# Reshaping a nanobody's interface with a YlbF family regulator

The target, a YlbF family regulator from Verrucomicrobiae (possibly one domain of it): METLSPNSAILEKTRELCTLILQSGEYQENVAKIEAFFADDGAQADYRAFAKLGEDLHHKQQAGEITEDDITGYETKLNEIKSNEVTSNFMNAEEALNSMASQISKQVGKTLELGRLPTPEDLESGGCCGGGSCGGDSC

The starting nanobody: QVQLQESGGGLVQPGGSLRLSCAASGTIIIFIPLGWYRQAPGKERELVASIDRRGRIKYAESVEGRFTISRDNVKNTLYLQMNSLKPEDTAMYYCRDDFLESWGQGTQVTVSS

Co-folded model of the target and the binder:
């Protein structure tokens, strides 16, 4: 019901953090790559086709119906995607921004859990269990 | 590889509230157009709420003011907060990645006294 006051010191510092994120080269460069992808119809179509191939392969694997041709087709499309600079940049930019958000979320989550500031060891050894997604590793 | 998993449906009395969740895996939703759709028995699937790449939100007229769509980029999850629920809201609710055109499996919402 009650949340932090809009004027709380915690939220003021959080806004300062968000300002630093927006000013960072990592944010600005990766957002530009994402925008380039969504301005490129060909890259979007290729990525959409790759995503559907991956979905089909997953269903076939679960059904025990996967073939060598399926694997070869997927690997061929993956190589095509990686050779397209716009699409490759998009995938890397998504991962980079997700990693940034995840690292920040982990710092906050570990602080609440431990009742103290986490050390670098606490952040690395605690794994990805908590309030956020951890790039495919989940608890 | 893209998987959308809805949860949070259930049985609720008229006037009640539910929050639906759509957990995404195999994709990162921060810049992806997403939507909630519903299908009542014997009817076609209809848009309930959507959020585009730029965060612009649209609602079906029948739910505007009662439902709120949002996304949590850290949890890679789309939400639908449903307040002031009516029997007419009874349906299977689906999450959709509107860019990839991928559907979730759905979660049932039933509003009855």
């Amino acid at each position: 019901m009650e949340t932090l006051s809009p004027n709380s010191a915690i939220l003021e510092k959080t806004r300062e953090l968000c300002t630093l994120i927006l000013q960072s080269g990592e944010y600005q460069e990766n957002v530009a790559k994402i925008e380039a992808f969504f301005a490129d119809d060909g890259a979007q179509a290729d990525y959409r086709a790759f995503a559907k191939l991956g979905e089909d392969l997953h269903h076939k694997q679960q059904a025990g119906e996967i073939t060598e041709d399926d694997i070869t087709g997927y690997e061929t499309k993956l190589n095509e995607i990686k050779s397209n600079e716009v699409t490759s940049n998009f995938m890397n930019a998504e991962e980079a921004l997700n990693s940034m958000a995840s690292q920040i979320s982990k710092q906050v989550g570990k602080t609440l859990e431990l009742g103290r500031l986490p050390t670098p060891e606490d952040l690395e050894s605690g794994g990805c269990c908590g309030g956020g997604s951890c790039g495919g590793d989940s608890c | 590889q893209v998987q959308l998993q809805e949860s949070g449906g259930g049985l609720v009395q008229p006037g009640g509230s539910l929050r639906l969740s759509c957990a995404a895996s195999g994709t990162i939703i921060i810049f992806i157009p997403l939507g909630w759709y519903r299908q009542a028995p014997g009817k076609e699937r209809e848009l309930v709420a959507s959020i585009d790449r730029r965060g612009r939100i649209k609602y079906a007229e029948s739910v505007e003011g009662r439902f709120t769509i949002s996304r949590d980029n850290v949890k890679n999850t789309l939400y639908l907060q449903m307040n002031s629920l009516k029997p007419e809201d009874t349906a299977m609710y689906y999450c959709r990645d509107d860019f990839l055109e991928s559907w979730g499996q759905g979660t049932q919402v039933t509003v009855s006294s």

The site is helical. It combines hydrophobic target residues such as I34, F37, F38, Y47 and L97 with charged ones such as E35, R48 and E94. The nanobody meets it with all three CDR loops and a little framework.

All structures and binding changes described here are computed predictions, not experimental observations. Numbering is sequential along each chain and follows no antibody scheme. Changes are always in the binder, and each mutant is compared with the template, the best design up to that point.

## CDR3 and the patch around target Y47

The first mutant is F99L+E101W. Binder F99 lies against target F37, F38, Q44, Y47 and R48, and its backbone hydrogen-bonds to R48, while E101 has no steady partner. Predicted binding is reduced. The model cannot place this mutant reliably, and either change could be responsible.

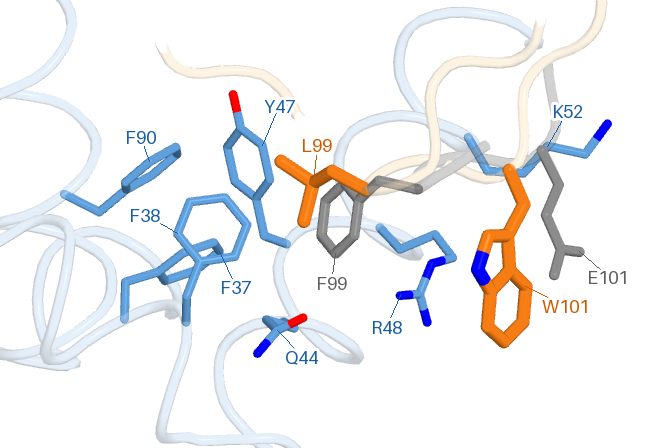
F99L+E101W near target F37, F38, Y47 and R48, with old side chains in gray, new ones in orange and target residues in blue. The close-ups each come from a single predicted structure, whose polar contacts are dashed; only those that persist from model to model count as bonds in the text.

D98E lengthens an acidic side chain that makes no lasting contact with the target. Predicted binding is essentially unchanged. The glutamate finds no partner either, so the template keeps D98.

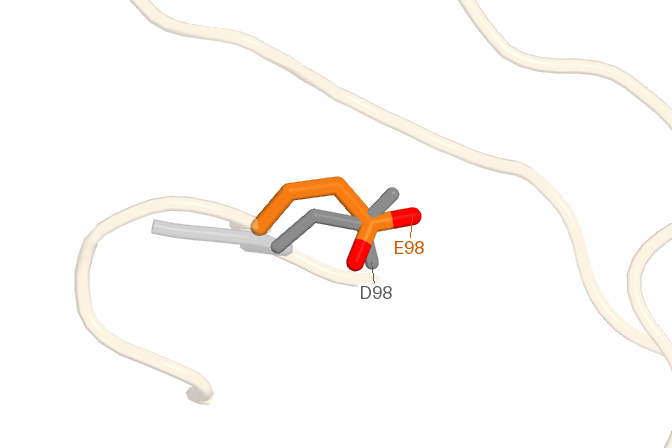
D98E, with no target residue near enough to be drawn.

L100Q replaces a leucine resting on target Y47, R48 and A51. Predicted affinity decreases sharply, and no dependable binding pose emerges. A long, polar amide may be a poor fit for the surface formed by a tyrosine ring and an alanine.

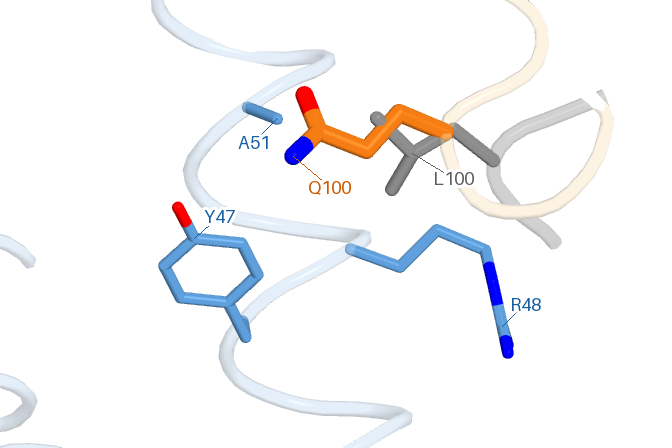
L100Q beside target Y47, R48 and A51.

## CDR1 and target E94

I28Y puts an aromatic ring where isoleucine touches target E94 and N98. This mutant comes out ahead in the prediction and becomes the template. Tyrosine keeps both contacts and adds target E95, probably because it reaches farther along the helix and its hydroxyl suits polar surroundings.

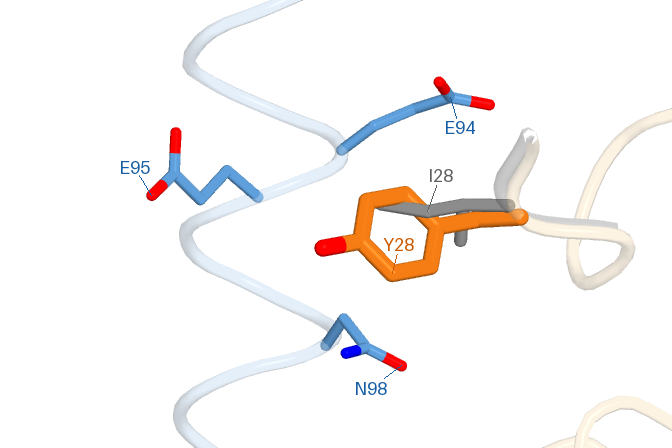
I28Y beside target E94, E95 and N98.

## Across the binding loops

R53M+L100F alters two contact points. R53, in CDR2, forms a salt bridge with target E35 and leans on F38, while L100 covers target Y47, R48 and A51. By the model, the mutant is far less likely to bind, and its placement is uncertain. Losing the charge or crowding position 100 could each explain this.

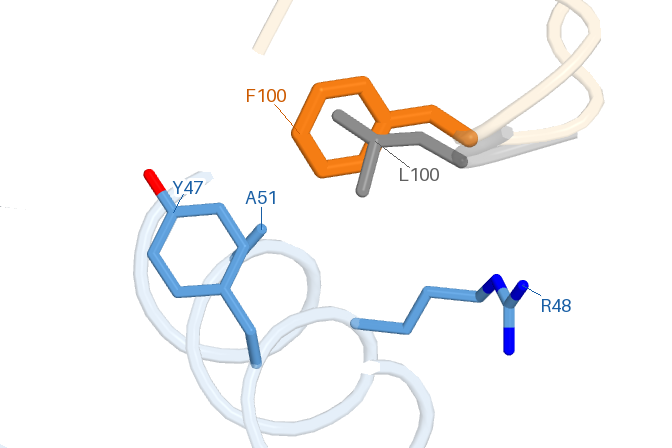
The L100F change beside target Y47, R48 and A51.

D98E is tried again, now alongside Y28, with the aspartate still lacking a partner. The prediction shows no real difference. Glutamate again makes no steady contact, and D98 stays.

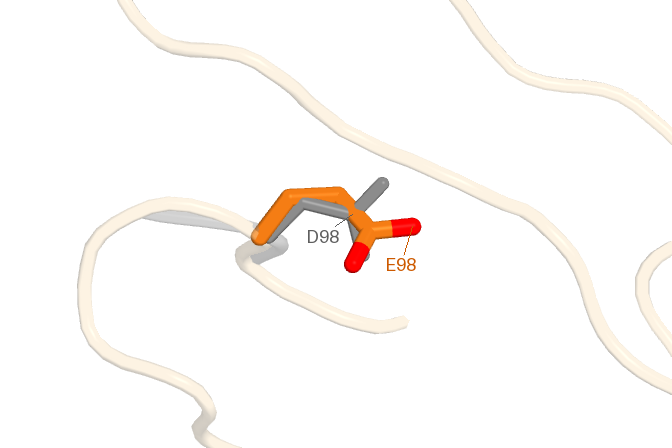
D98E, with no target residue within drawing range.

I30M+F99L pairs a CDR1 position that has no stable contact with the phenylalanine on the target's F37, F38 and Y47 patch. Predicted affinity increases greatly, and both changes enter the template.

The binder shifts its pose. M30 grazes target N98 and A101. L99 gives up packing against target R48 but keeps the backbone hydrogen bond and its other neighbours. Binder P33 now meets target F38, R53 lies closer along E35, and E101 takes up a contact with R48 as L100 loses one. The gain may come from this overall reseating, and cannot be assigned to either change alone. It also casts suspicion on E101W in the first mutant, though the backgrounds differ.

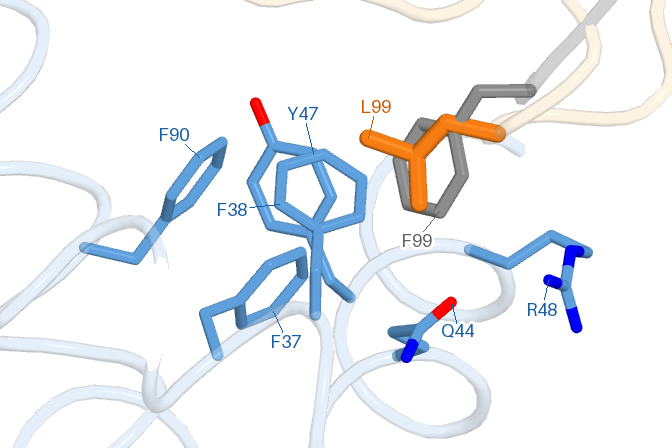
The F99L change among target F37, F38, Q44, Y47 and R48.

I32T+L100T introduces two small polar residues. I32 only brushes target F90 and E94, and L100 now sits on target Y47 and A51. Predicted binding is improved, so this becomes the template.

T32 skims target E94, and T100 keeps both of the leucine's contacts. Nearby, binder M30 settles against target L97 and N98, and Y28 firms up its contact with E95. Smaller side chains may let the loops sit closer, though their separate effects are unknown. Since threonine is accepted at 100, glutamine's problem may have been length or shape more than polarity.

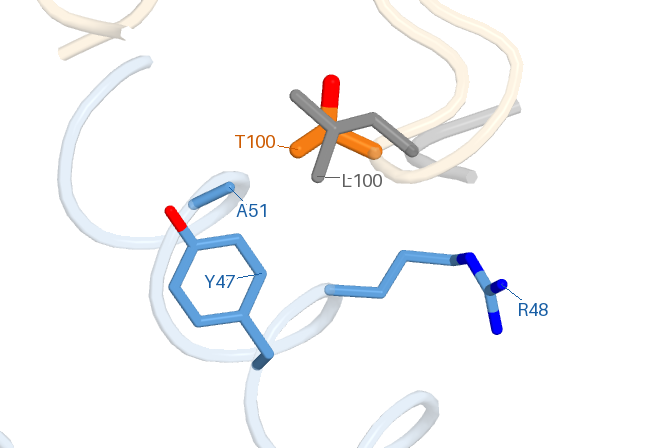
The L100T change beside target Y47, R48 and A51.

## CDR2, binder F31 and target E35

R54F removes an arginine that, in this template, hydrogen-bonds to target Y27 and forms a salt bridge with E35. The mutant falls behind in the prediction. Phenylalanine touches E35 but can make neither polar interaction, which is the likely cost. Binder M30 also loses its packing with target L97, as does R53 with E35.

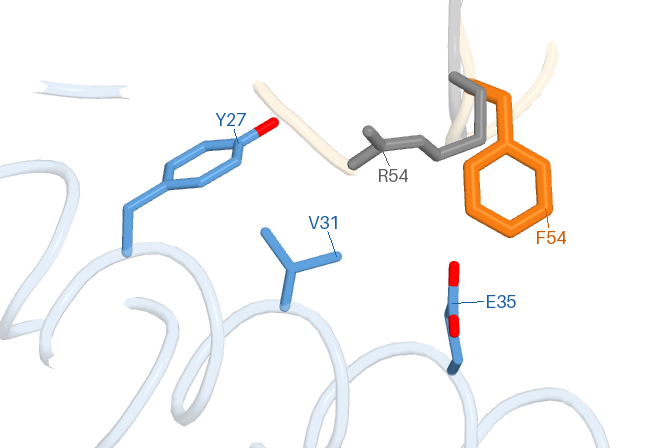
R54F near target Y27, V31 and E35.

F31R+R53G changes the binder ring that lies on target I34 and L97, along with the arginine that engages target E35 and F38. Predicted affinity drops steeply, and the model finds no convincing arrangement. Placing a charge on a hydrophobic patch and deleting a salt bridge are both plausible causes.

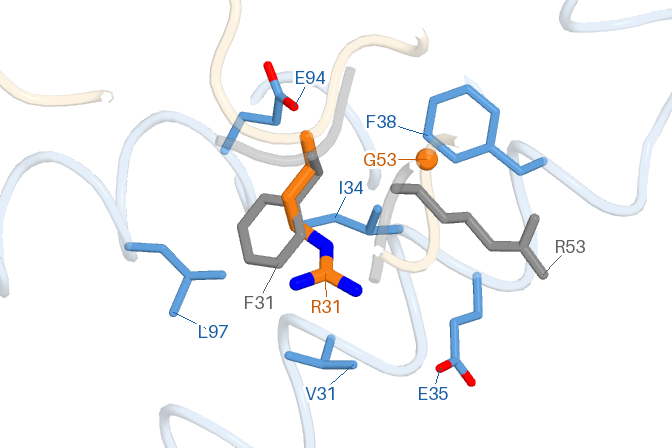
F31R+R53G near target I34, E35, F38 and L97.

F31M+R53K changes the same two residues while preserving the hydrophobic character of one and the charge of the other. By the model, it is less likely to bind than the template.

M31 touches target V31 and I34 but no longer L97. K53 retains the salt bridge and the contact with target F38, but loses the packing along E35. Binder T32 gains a hydrogen bond to target E94, apparently too little to compensate. Shape seems to matter in at least one of these positions, so the template stands.

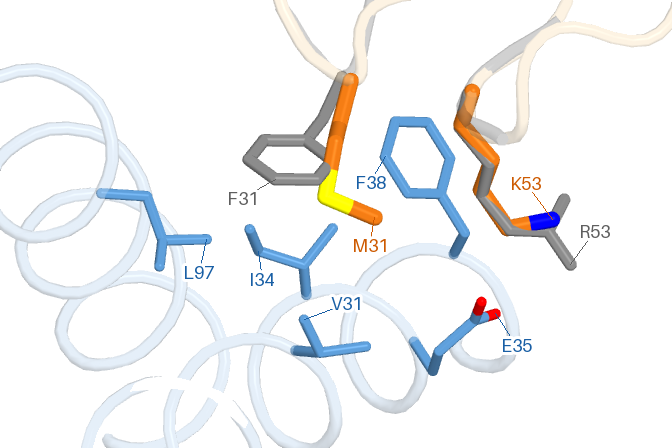
F31M+R53K near target V31, I34, E35, F38 and L97.

## CDR1 and target L97 and N98

M30I restores the starting residue where methionine lies against target L97 and N98. Predicted binding is reduced. Isoleucine makes no steady contact, and the pose moves. This single change shows that M30 contributes in its own right, probably because its long, unbranched chain reaches a surface that isoleucine cannot.

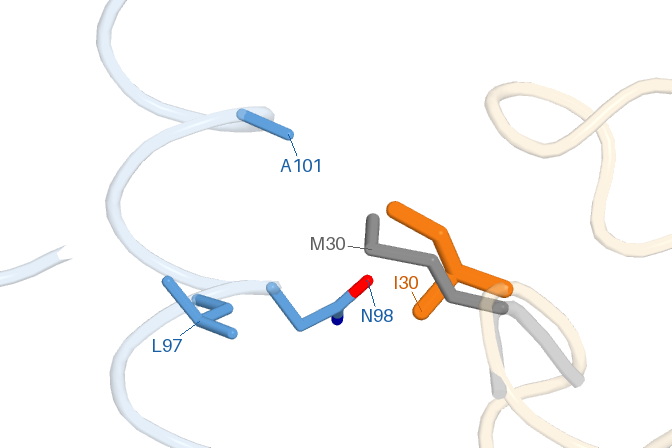
M30I near target L97, N98 and A101.

T27H+M30Y places rings at binder T27, which has no regular partner, and at the same methionine on target L97 and N98. The mutant comes out far behind in the prediction.

H27 only grazes target Y47 and E94, and Y30 contacts target A101 in place of methionine's partners. In CDR2, R53 loses its packing with target E35, and R54 its hydrogen bond to target Y27. Either ring may be nudging the binder out of position.

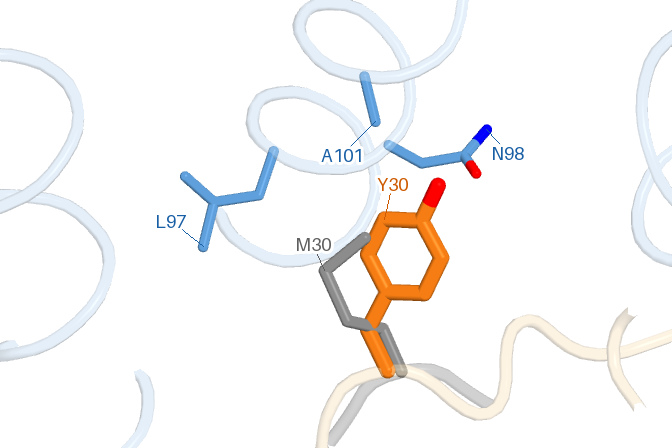
The M30Y change near target L97, N98 and A101.

## CDR1 together with position 99

T32L+L99F enlarges the threonine that skims target E94 and returns phenylalanine to the target's F37, F38, Q44 and Y47 patch. Predicted affinity decreases.

L32 has no steady contact. F99 regains packing against target R48, but three contacts disappear elsewhere: binder P33 with target F38, R53's packing with E35, and R54's hydrogen bond to Y27. The local gain appears to be outweighed by these losses.

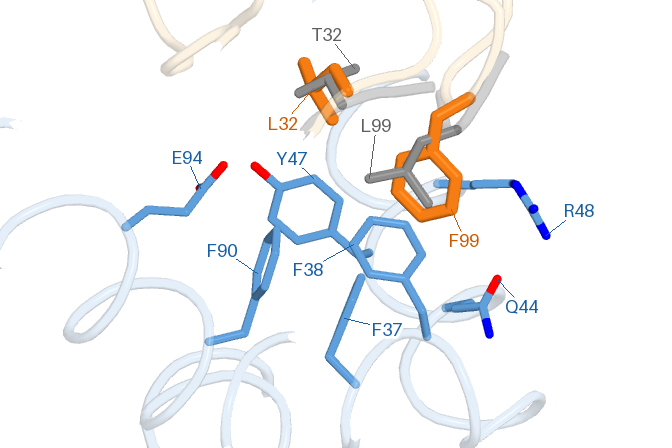
T32L+L99F near target F37, F38, Y47, R48 and E94.

Y28F+L99F combines that same return to phenylalanine with removal of the hydroxyl from the tyrosine on target E94, E95 and N98. This mutant is less likely to bind, by the model.

F28 keeps all of tyrosine's neighbours and F99 again reaches target R48, yet the same P33, R53 and R54 contacts vanish. The shared pattern suggests that the larger ring at 99 hinders the fit of the other loops, although L99F is never tested alone.

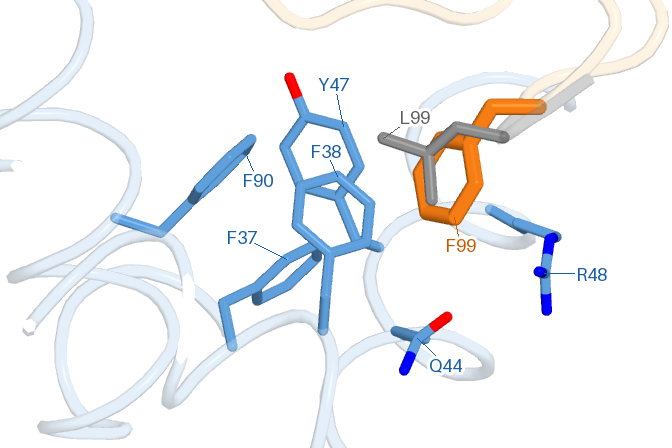
The L99F change among target F37, F38, Q44, Y47 and R48.

## The whole interface

The best design carries I28Y+I30M+I32T+F99L+L100T. It comes out far ahead of the starting nanobody in the prediction, with a confidently modelled interface.

Its sequence: QVQLQESGGGLVQPGGSLRLSCAASGTYIMFTPLGWYRQAPGKERELVASIDRRGRIKYAESVEGRFTISRDNVKNTLYLQMNSLKPEDTAMYYCRDDLTESWGQGTQVTVSS

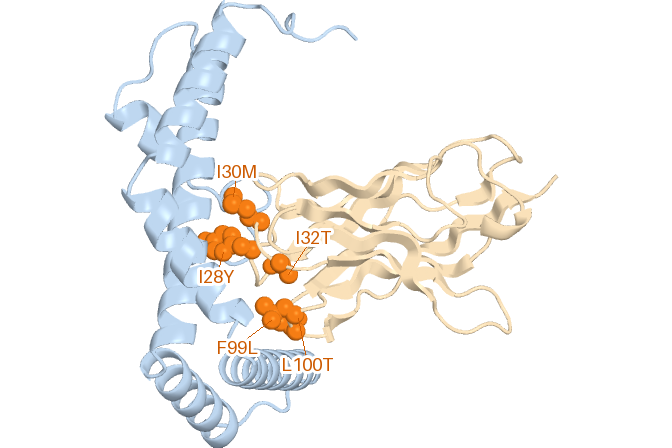
The final complex, with the target in pale blue, the binder in pale orange and side chains that differ from the start as orange spheres.

## What this target wants

In CDR1, the predictions favor tyrosine at 28 along target E94, E95 and N98, flexible methionine at 30 against L97 and N98, and phenylalanine at 31 over I34 and L97. Small threonine suits 32, and binder P33 rests on target F38.

In CDR2, they favor arginines at 53 and 54, both paired with target E35, with R54 also bonding to target Y27.

In CDR3, they favor leucine at 99 on the target's aromatic patch, compact threonine at 100 on Y47 and A51, and glutamate at 101, which ends up in a salt bridge with target R48. Aspartate and glutamate serve equally at 98. Binder framework residues add support, with Q1 and Q3 around target H58 and V74 at target S105.

The predictions argue against uncharged replacements at 54, isoleucine at 30 and glutamine at 100. Evidence from paired changes only also discourages replacing F31 or R53, and placing bulky rings at 27, 30 or 99 to 101. Overall, the model favors side chains that let all three loops sit against the target together.